Reading the interface of a minibinder on polynucleotide kinase

The surface that this binder covered on polynucleotide kinase had two parts: an exposed strand near the N-terminus, offering backbone hydrogen bonds, and a neighbouring helix with a mix of hydrophobic and charged side chains, bordered by loops.

Target sequence: MKNILVENLNLKLKEGHAVCFDFDGVIHKYSKGWQDGSIYDEYNKEIINLMCFLQKAGIPIFICSTREPMQIISWWNKQGFWCEAVSISNDKTFWNDLNCIGVTNRKLPAQLYIDDRAYNYSEQTMKEIILDLSVKE

Starting minibinder, 93 residues: GRTITRSVEEGEETTTLTVTITYPAAEASPEVEREIIIEALALLVLLFIEFMDRKGMGYKFKKMELLLARERDGDNAIISVSAILFLLSPDDN

Predicted complex (target, then binder):
């Protein structure tokens, strides 16, 4: 017997709630560290495509970095990506635009922060955290 | 066990990316189905990334819809997740 049921698939991520990407070490490979402060390295194609996927699935996307937003915006818009980047206005306390990538140096609310230097806190004890921080070869 | 199929169907108005996982119906449970859907979705994201890389970083489309399909075919349970990319028309440019 053959039965087919088709329905809309919703991500576990909440529509309308932003996801935040760090720039250096995430979008920008940043293999040599700061150097002279320029954006000197390749971008991470897989990260760019993930940002596109999430935004097209209804999730606002912004970049949060310690760099001046205009440096990132100028760089982004020169790449010819699927949409432009814009600065997030200082009076905005959240980002909900689905037509462009927001850029800010403020830590705005996001349901997820994608950062190469993040630790995911979720009910770990202090001992577990310390072990995670200290485990090396 | 499990069979995984990936497809890309490019039409004039849409492109559909699909990941299908076929598994024994005897293994079906709400917990197994959830894990299969999660795996299929992860593979669909990877397929999308591969597709966009082939198209180039400036490739644009109008919108995307995600679909889940459940099917039973004899002794098999089938889960398909699809991304339907609605393409730009000449008037959208």
């Amino acid at each position: 017997m053959k039965n087919i049921l088709v329905e809309n698939l919703n991500l576990k991520l909440k529509e309308g709630h932003a996801v935040c990407f760090d720039f250096d070490g995430v979008i920008h490979k940043y293999s040599k560290g700061w150097q002279d402060g320029s954006i000197y390295d390749e971008y991470n194609k897989e990260i760019i495509n993930l940002m596109c996927f999430l935004q097209k699935a209804g999730i606002p996307i912004f970049i949060c970095s310690t760099r001046e937003p205009m440096q990132i915006i100028s760089w982004w818009n020169k790449q010819g990506f699927w949409c432009e980047a814009v600065s997030i206005s200082n009076d905005k306390t959240f980002w909900n635009d689905l037509n462009c990538i927001g850029v800010t140096n403020r830590k705005l609310p996001a349901q997820l922060y994608i950062d190469d230097r993040a630790y995911n806190y979720s009910e770990q004890t202090m001992k577990e955290i310390i072990l995670d921080l200290s485990v090396k070869e | 066990g499990r069979t995984i199929t990936r497809s890309v169907e490019e039409g004039e108005e849409t492109t559909t990316l699909t990941v299908t996982i076929t598994y024994p119906a005897a293994e079906a449970s709400p917990e197994v189905e959830r894990e299969i859907i999660i795996e299929a979705l992860a593979l669909l994201v990877l397929l999308f990334i591969e597709f966009m890389d082939r198209k180039g970083m400036g490739y644009k489309f109008k919108k995307m819809e995600l679909l889940l399909a459940r099917e039973r075919d004899g002794d098999n349970a089938i889960i398909s997740v699809s991304a339907i990319l609605f393409l730009l028309s000449p008037d959208d440019n």

Every structure and outcome here reflects a computational prediction of the interface, and nothing was measured in a lab.

At the start, the binder's third strand paired with the target strand, with backbone hydrogen bonds from binder L66, L68, R70 and R72 to target L9, E7, L5 and N3, respectively. Binder V45 and F48, on the helix, joined M64 and L66 around target F53. Binder D53 formed a salt bridge with target K45, and the following loop laid binder M57, K60 and F61 against the target. Each round made one or more swaps in the parent sequence, meaning the best binder up to that point, and was compared with it.

Round 1. The L66Y/L68K variant was predicted to lose a great deal of affinity. Both leucines had sat in the paired strand and touched target L9, with binder L66 also reaching target L11 and F53. After the swaps, the binder could not be placed with confidence. A bulkier ring and a charge probably suited this hydrophobic patch poorly, though the blame could not be divided between them.

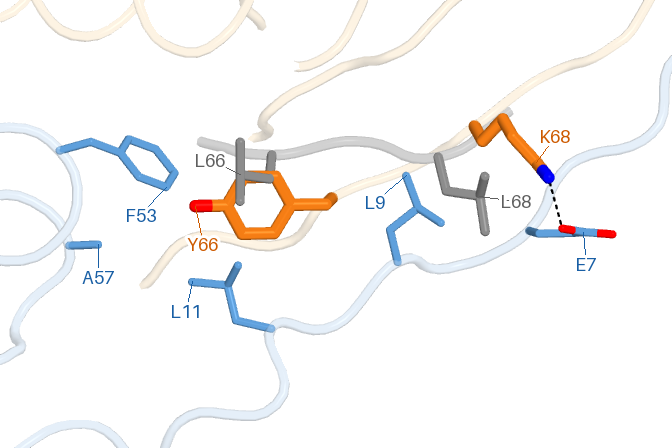
The L66Y/L68K swaps beside target E7, L9, L11, F53 and A57, with old side chains in gray, new ones in orange and target residues in blue. Each close-up shows one of several predicted models, with close polar atoms joined by dashes; a bond that most other predictions lack is treated as absent in the text.

Round 2. After L67Y/G74S, the predicted affinity was about the same, and the parent sequence stayed. On the third strand, leucine had touched target V6 and N8, whereas tyrosine kept only V6. Binder loop position 74 made no lasting contact either way. The binder also took up a different pose, so the tie did not show that the original arrangement tolerated these swaps.

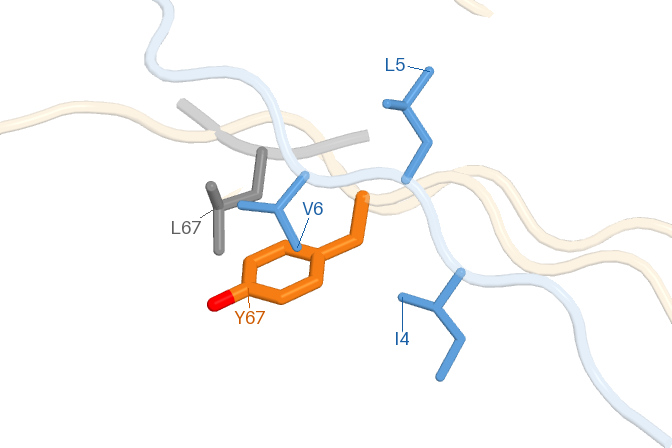
L67Y near target I4, L5 and V6, with the old binder overlaid on the new pose.

Round 3. The F61D variant, set against the parent sequence, was a weaker binder in the prediction. The loop phenylalanine had rested against target K56 and made a backbone hydrogen bond to it. Aspartate held no stable contact, and binder V81 also lost target L9. An acid near a lysine can look attractive, but the useful interaction here seems to have been a ring lying along the lysine's hydrocarbon stem.

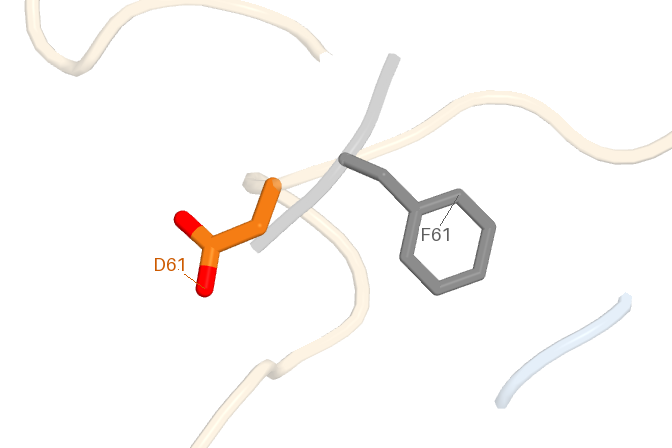
F61D with the old binder overlaid on the new pose, and no target residue near enough to draw.

Round 4. Given M52S, binding was expected to diminish. This methionine on the binder helix had only grazed target N49 and C52, while serine touched target K56 and hydrogen bonded to it. Elsewhere, however, binder L66 lost target F53 and binder V81 lost target L9. The new polar contact apparently did not repay the lost hydrophobic packing.

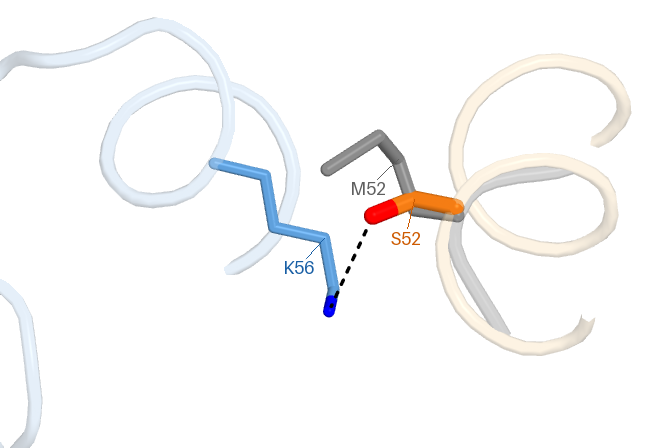
M52S and target K56, with the old binder superimposed on the new pose.

Round 5. The F61A/A69L variant was predicted to lose affinity. Binder F61 had engaged target K56, and binder A69, on the third strand, had just brushed target L5 and V6. No reliable placement emerged for the variant, so its contacts could not be read. Losing the ring may have hurt, as in round 3, but the larger residue at 69 could also have contributed.

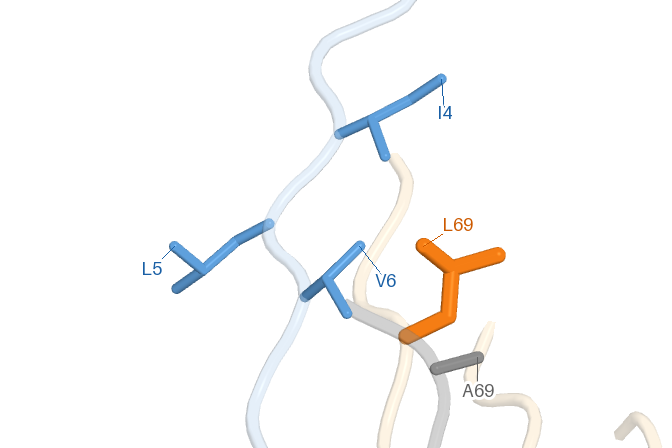
A69L alongside target I4, L5 and V6.

Round 6. After L68V, the computed affinity was much higher, and this variant became the parent sequence. Valine kept the backbone hydrogen bond and the packing with target E7, while dropping leucine's contact with target L9 in this model. The contacts alone did not explain so large a gain. Beta-branched residues favor an extended backbone, so valine may have steadied the strand for pairing.

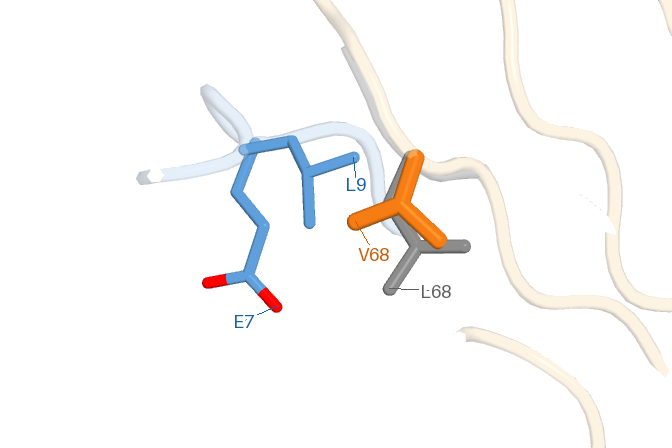
L68V next to target E7 and L9.

Round 7. Set against the new parent sequence, the E71L variant was a far weaker predicted binder. Both side chains at this strand position lay against target I4. Binder I49 and M52 lost target E46 and N49, respectively, while binder M57 gained target I48 and binder M64 gained a backbone hydrogen bond to target K56. The glutamate had formed a salt bridge with target K2 in the starting design, so its charge may have mattered, although that bridge was not evident in the current parent.

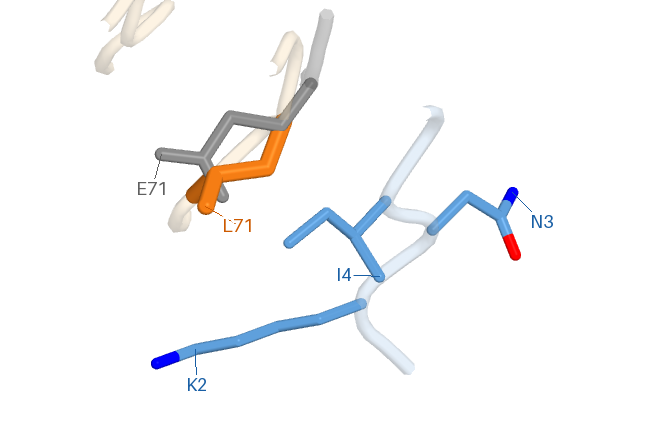
E71L with target K2, N3 and I4.

Round 8. With M57Y, the model expected diminished binding. In the parent sequence, this loop methionine touched target F81. Tyrosine kept that contact, added target I48 and N49, and hydrogen bonded to N49, so the contacts gave no reason for the loss. Perhaps a flexible chain fitted between the target's helix and loop more comfortably than a rigid ring.

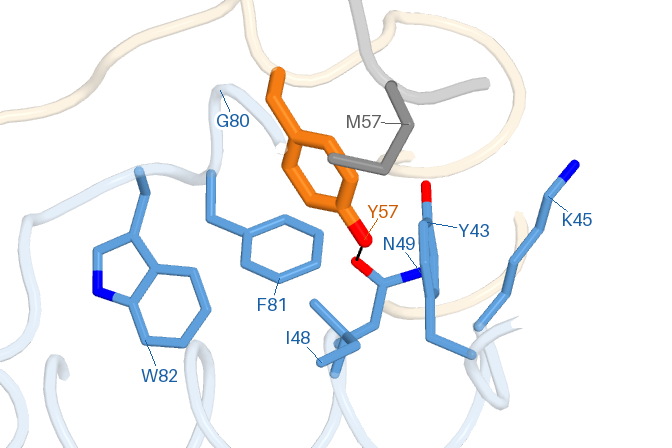
M57Y among target Y43, K45, I48, N49, F81 and W82.

Round 9. The L66R variant lost affinity in the prediction. Arginine preserved the strand's hydrogen bond to target L9, formed a salt bridge with target E15 and touched target A57, while binder M57 picked up target K45 and I48. Gone, however, was leucine's packing with target L9, L11 and F53. That hydrophobic link between the two parts of the site was probably worth more than the charge pair, which would also fit round 1.

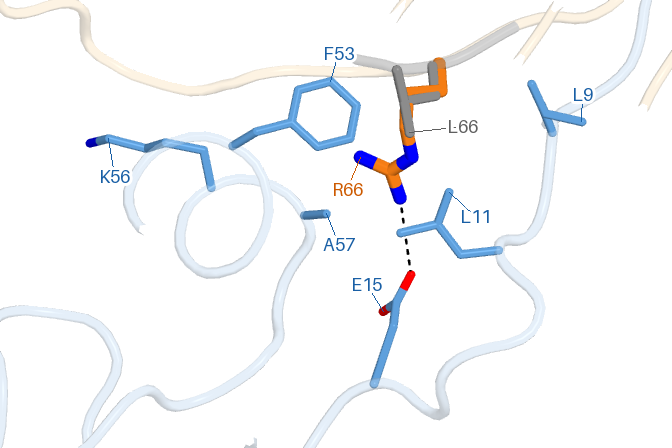
L66R surrounded by target L9, L11, E15, F53, K56 and A57.

Round 10. After A69M, the modelled affinity was lower. Where alanine had skimmed target L5 and V6, methionine settled against target I4 and V6, but binder L41 lost its contact with target L11. Extra bulk on the strand may have disturbed the seating of the binder helix. Leucine at this position had also been part of a losing pair in round 5.

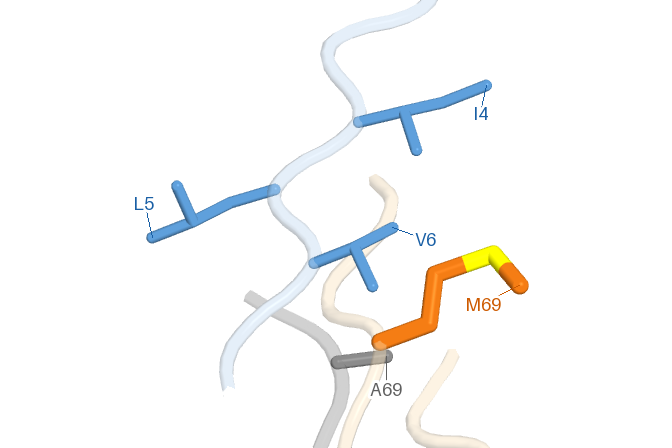
A69M beside target I4, L5 and V6.

Round 11. The V68L/E71R variant, compared with the parent sequence, was modelled as a weaker binder. The restored leucine regained target L9, and arginine touched target I4 as glutamate had. The pose moved: the binder helix lost contacts with target L11, E46 and N49 and made new ones with C52, F53 and K56. Since one swap undid the gain of round 6, the arginine's own effect could not be isolated.

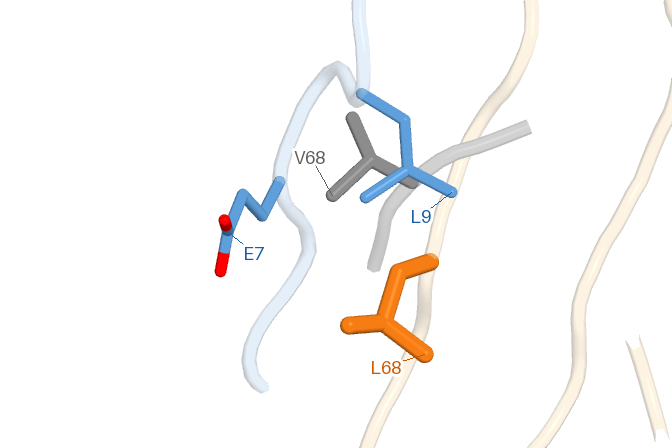
V68L next to target E7 and L9.

Round 12. Given K60M, the expectation was reduced binding. The loop lysine had hydrogen bonded to the backbone of target G80. Methionine, whose side chain cannot donate such a bond, made only glancing contact with target W82. The salt bridge from binder D53 to target K45 also disappeared, suggesting that the lysine helped hold this edge of the interface in place.

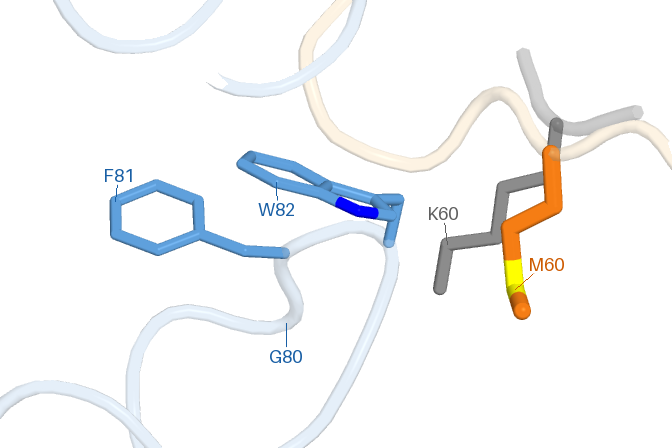
K60M near target G80, F81 and W82.

Round 13. The F48V/F61I variant was predicted to lose affinity heavily. Valine on the binder helix still reached target F53, but isoleucine in the loop hardly met target K56, where phenylalanine had covered both C52 and K56. The binder shifted, and its helix lost contacts with target L11, E46 and N49 while gaining one with C52. Removing both rings probably left the target helix poorly covered, though their separate shares were unknown.

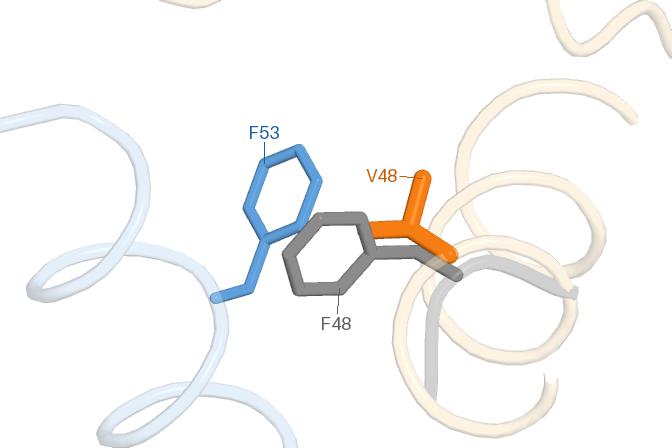
F48V and target F53, with the old binder overlaid on the new pose.

Round 14. After T15I/R70H, the predicted affinity was higher, and both swaps joined L68V in the parent sequence. Histidine kept the backbone hydrogen bond to target L5 but gave up arginine's salt bridge with target E7. Binder M57 traded target F81 for K45, I48 and N49. Position 15, on the binder's second strand, had no persistent target contact before or after, so any effect there was presumably indirect. Neither swap could be credited alone, but the salt bridge was evidently dispensable in this combination.

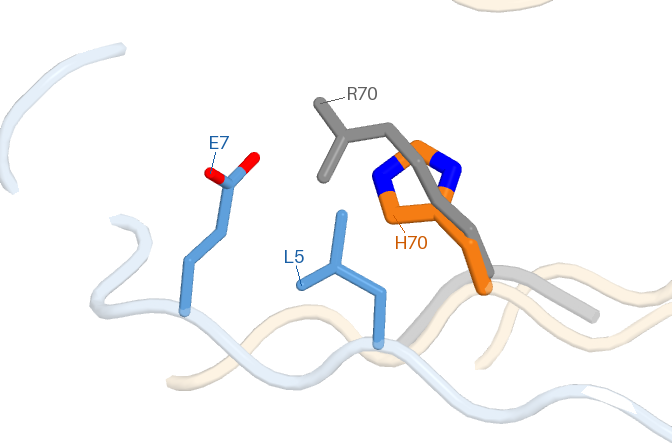
R70H alongside target L5 and E7.

Round 15. The F48Y variant, set against this parent sequence, was a weaker predicted binder. Phenylalanine on the binder helix had touched target C52 and F53. Tyrosine kept only F53, and binder F61 lost target C52 as well. The sole chemical difference was a hydroxyl, which probably fitted poorly in this close, nonpolar spot.

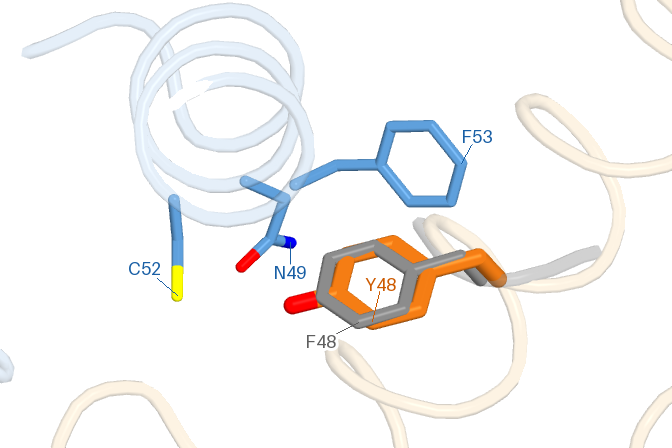
F48Y with target N49, C52 and F53.

Round 16. Given M64Y, the model expected sharply diminished binding. Tyrosine on the third strand kept methionine's contacts with target F53, K56 and A57 and added a hydrogen bond to the F53 backbone. Other binder residues gained contacts with target L9, N49 and F81. Yet binder F48 lost target C52 and binder L66 lost target F53, so the ring may have crowded its neighbours out of the central packing.

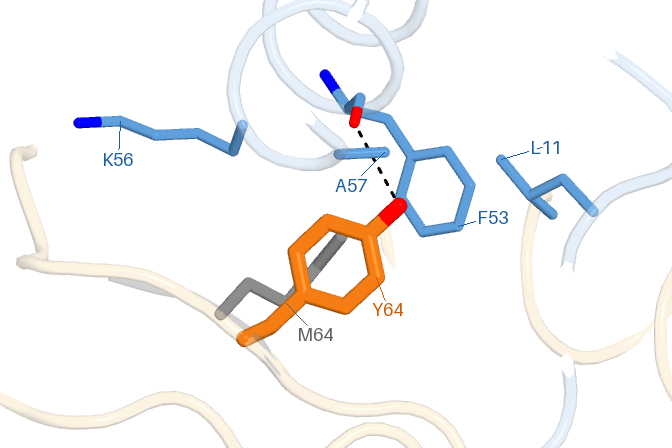
M64Y among target L11, F53, K56 and A57.

Round 17. The L41E variant was predicted to gain affinity and became the parent sequence. Leucine on the binder helix had touched target L9 and L13, and glutamate kept only L9. Elsewhere, binder I49 gained a backbone hydrogen bond to target N49, binder H70 hydrogen bonded to target E7, and binder M57 recovered target F81, while binder L67 lost target N8. The glutamate formed no salt bridge with the target, so the benefit may have come from small adjustments across the interface.

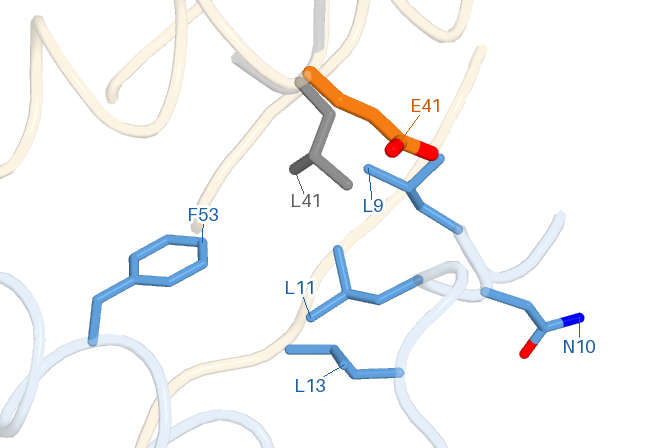
L41E near target L9, N10, L11, L13 and F53.

Round 18. After M52F/H70N, the computed affinity was far lower. Phenylalanine on the binder helix touched target N49 just as methionine had. Asparagine, however, only skimmed target N3, I4 and L5, losing histidine's backbone bond and packing with L5 and its hydrogen bond to E7. Frayed strand pairing was a plausible cause, though neither swap was tested alone.

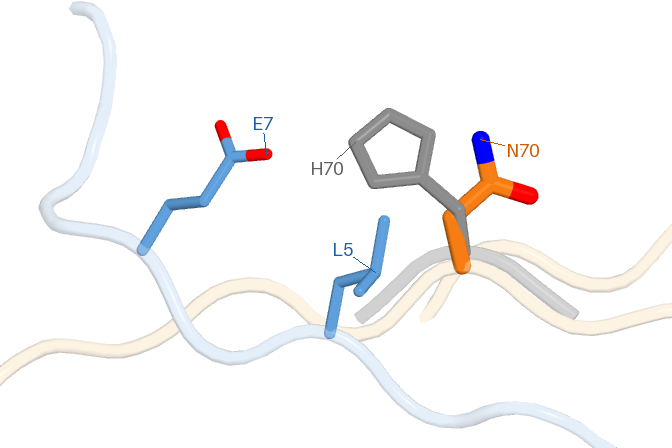
H70N beside target L5 and E7.

The best design overall came from round 17. It carried T15I/L41E/L68V/R70H, had a confidently modelled interface and was predicted to bind far better than the start.

Final sequence: GRTITRSVEEGEETITLTVTITYPAAEASPEVEREIIIEAEALLVLLFIEFMDRKGMGYKFKKMELLVAHERDGDNAIISVSAILFLLSPDDN

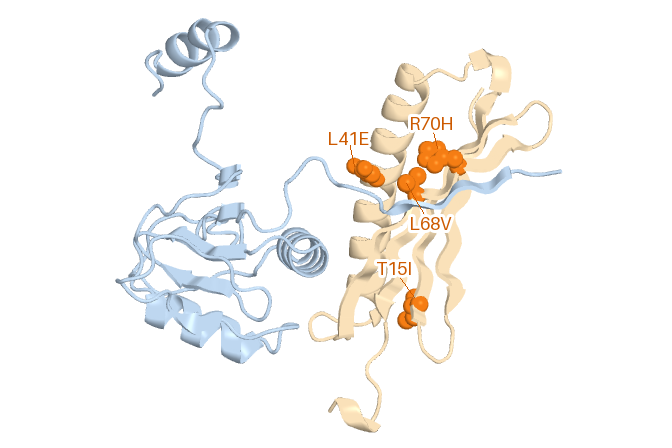
The whole final complex, with the target in pale blue, the binder in pale orange and the side chains that differ from the start as orange spheres.

Taken together, the predictions favored a binder strand paired through positions 66, 68 and 70 with the backbone of target L9, E7 and L5. Valine at binder 68 gave the clearest single gain, and histidine at 70 did well when introduced with isoleucine at 15. Along that strand, a small alanine was preferred at 69, and glutamate at 71, within reach of target K2.

Around target F53 and K56, the predictions favored closely fitted hydrophobic side chains on the binder: phenylalanine at 48 and 61, methionine at 64 and leucine at 66. Toward the edges, they favored methionine at binder 52 and 57, lysine at 60 and glutamate at 41. They argued against removing the phenylalanine rings, putting tyrosine at 48, 57 or 64, and trading the packing around target F53 for a new hydrogen bond or salt bridge.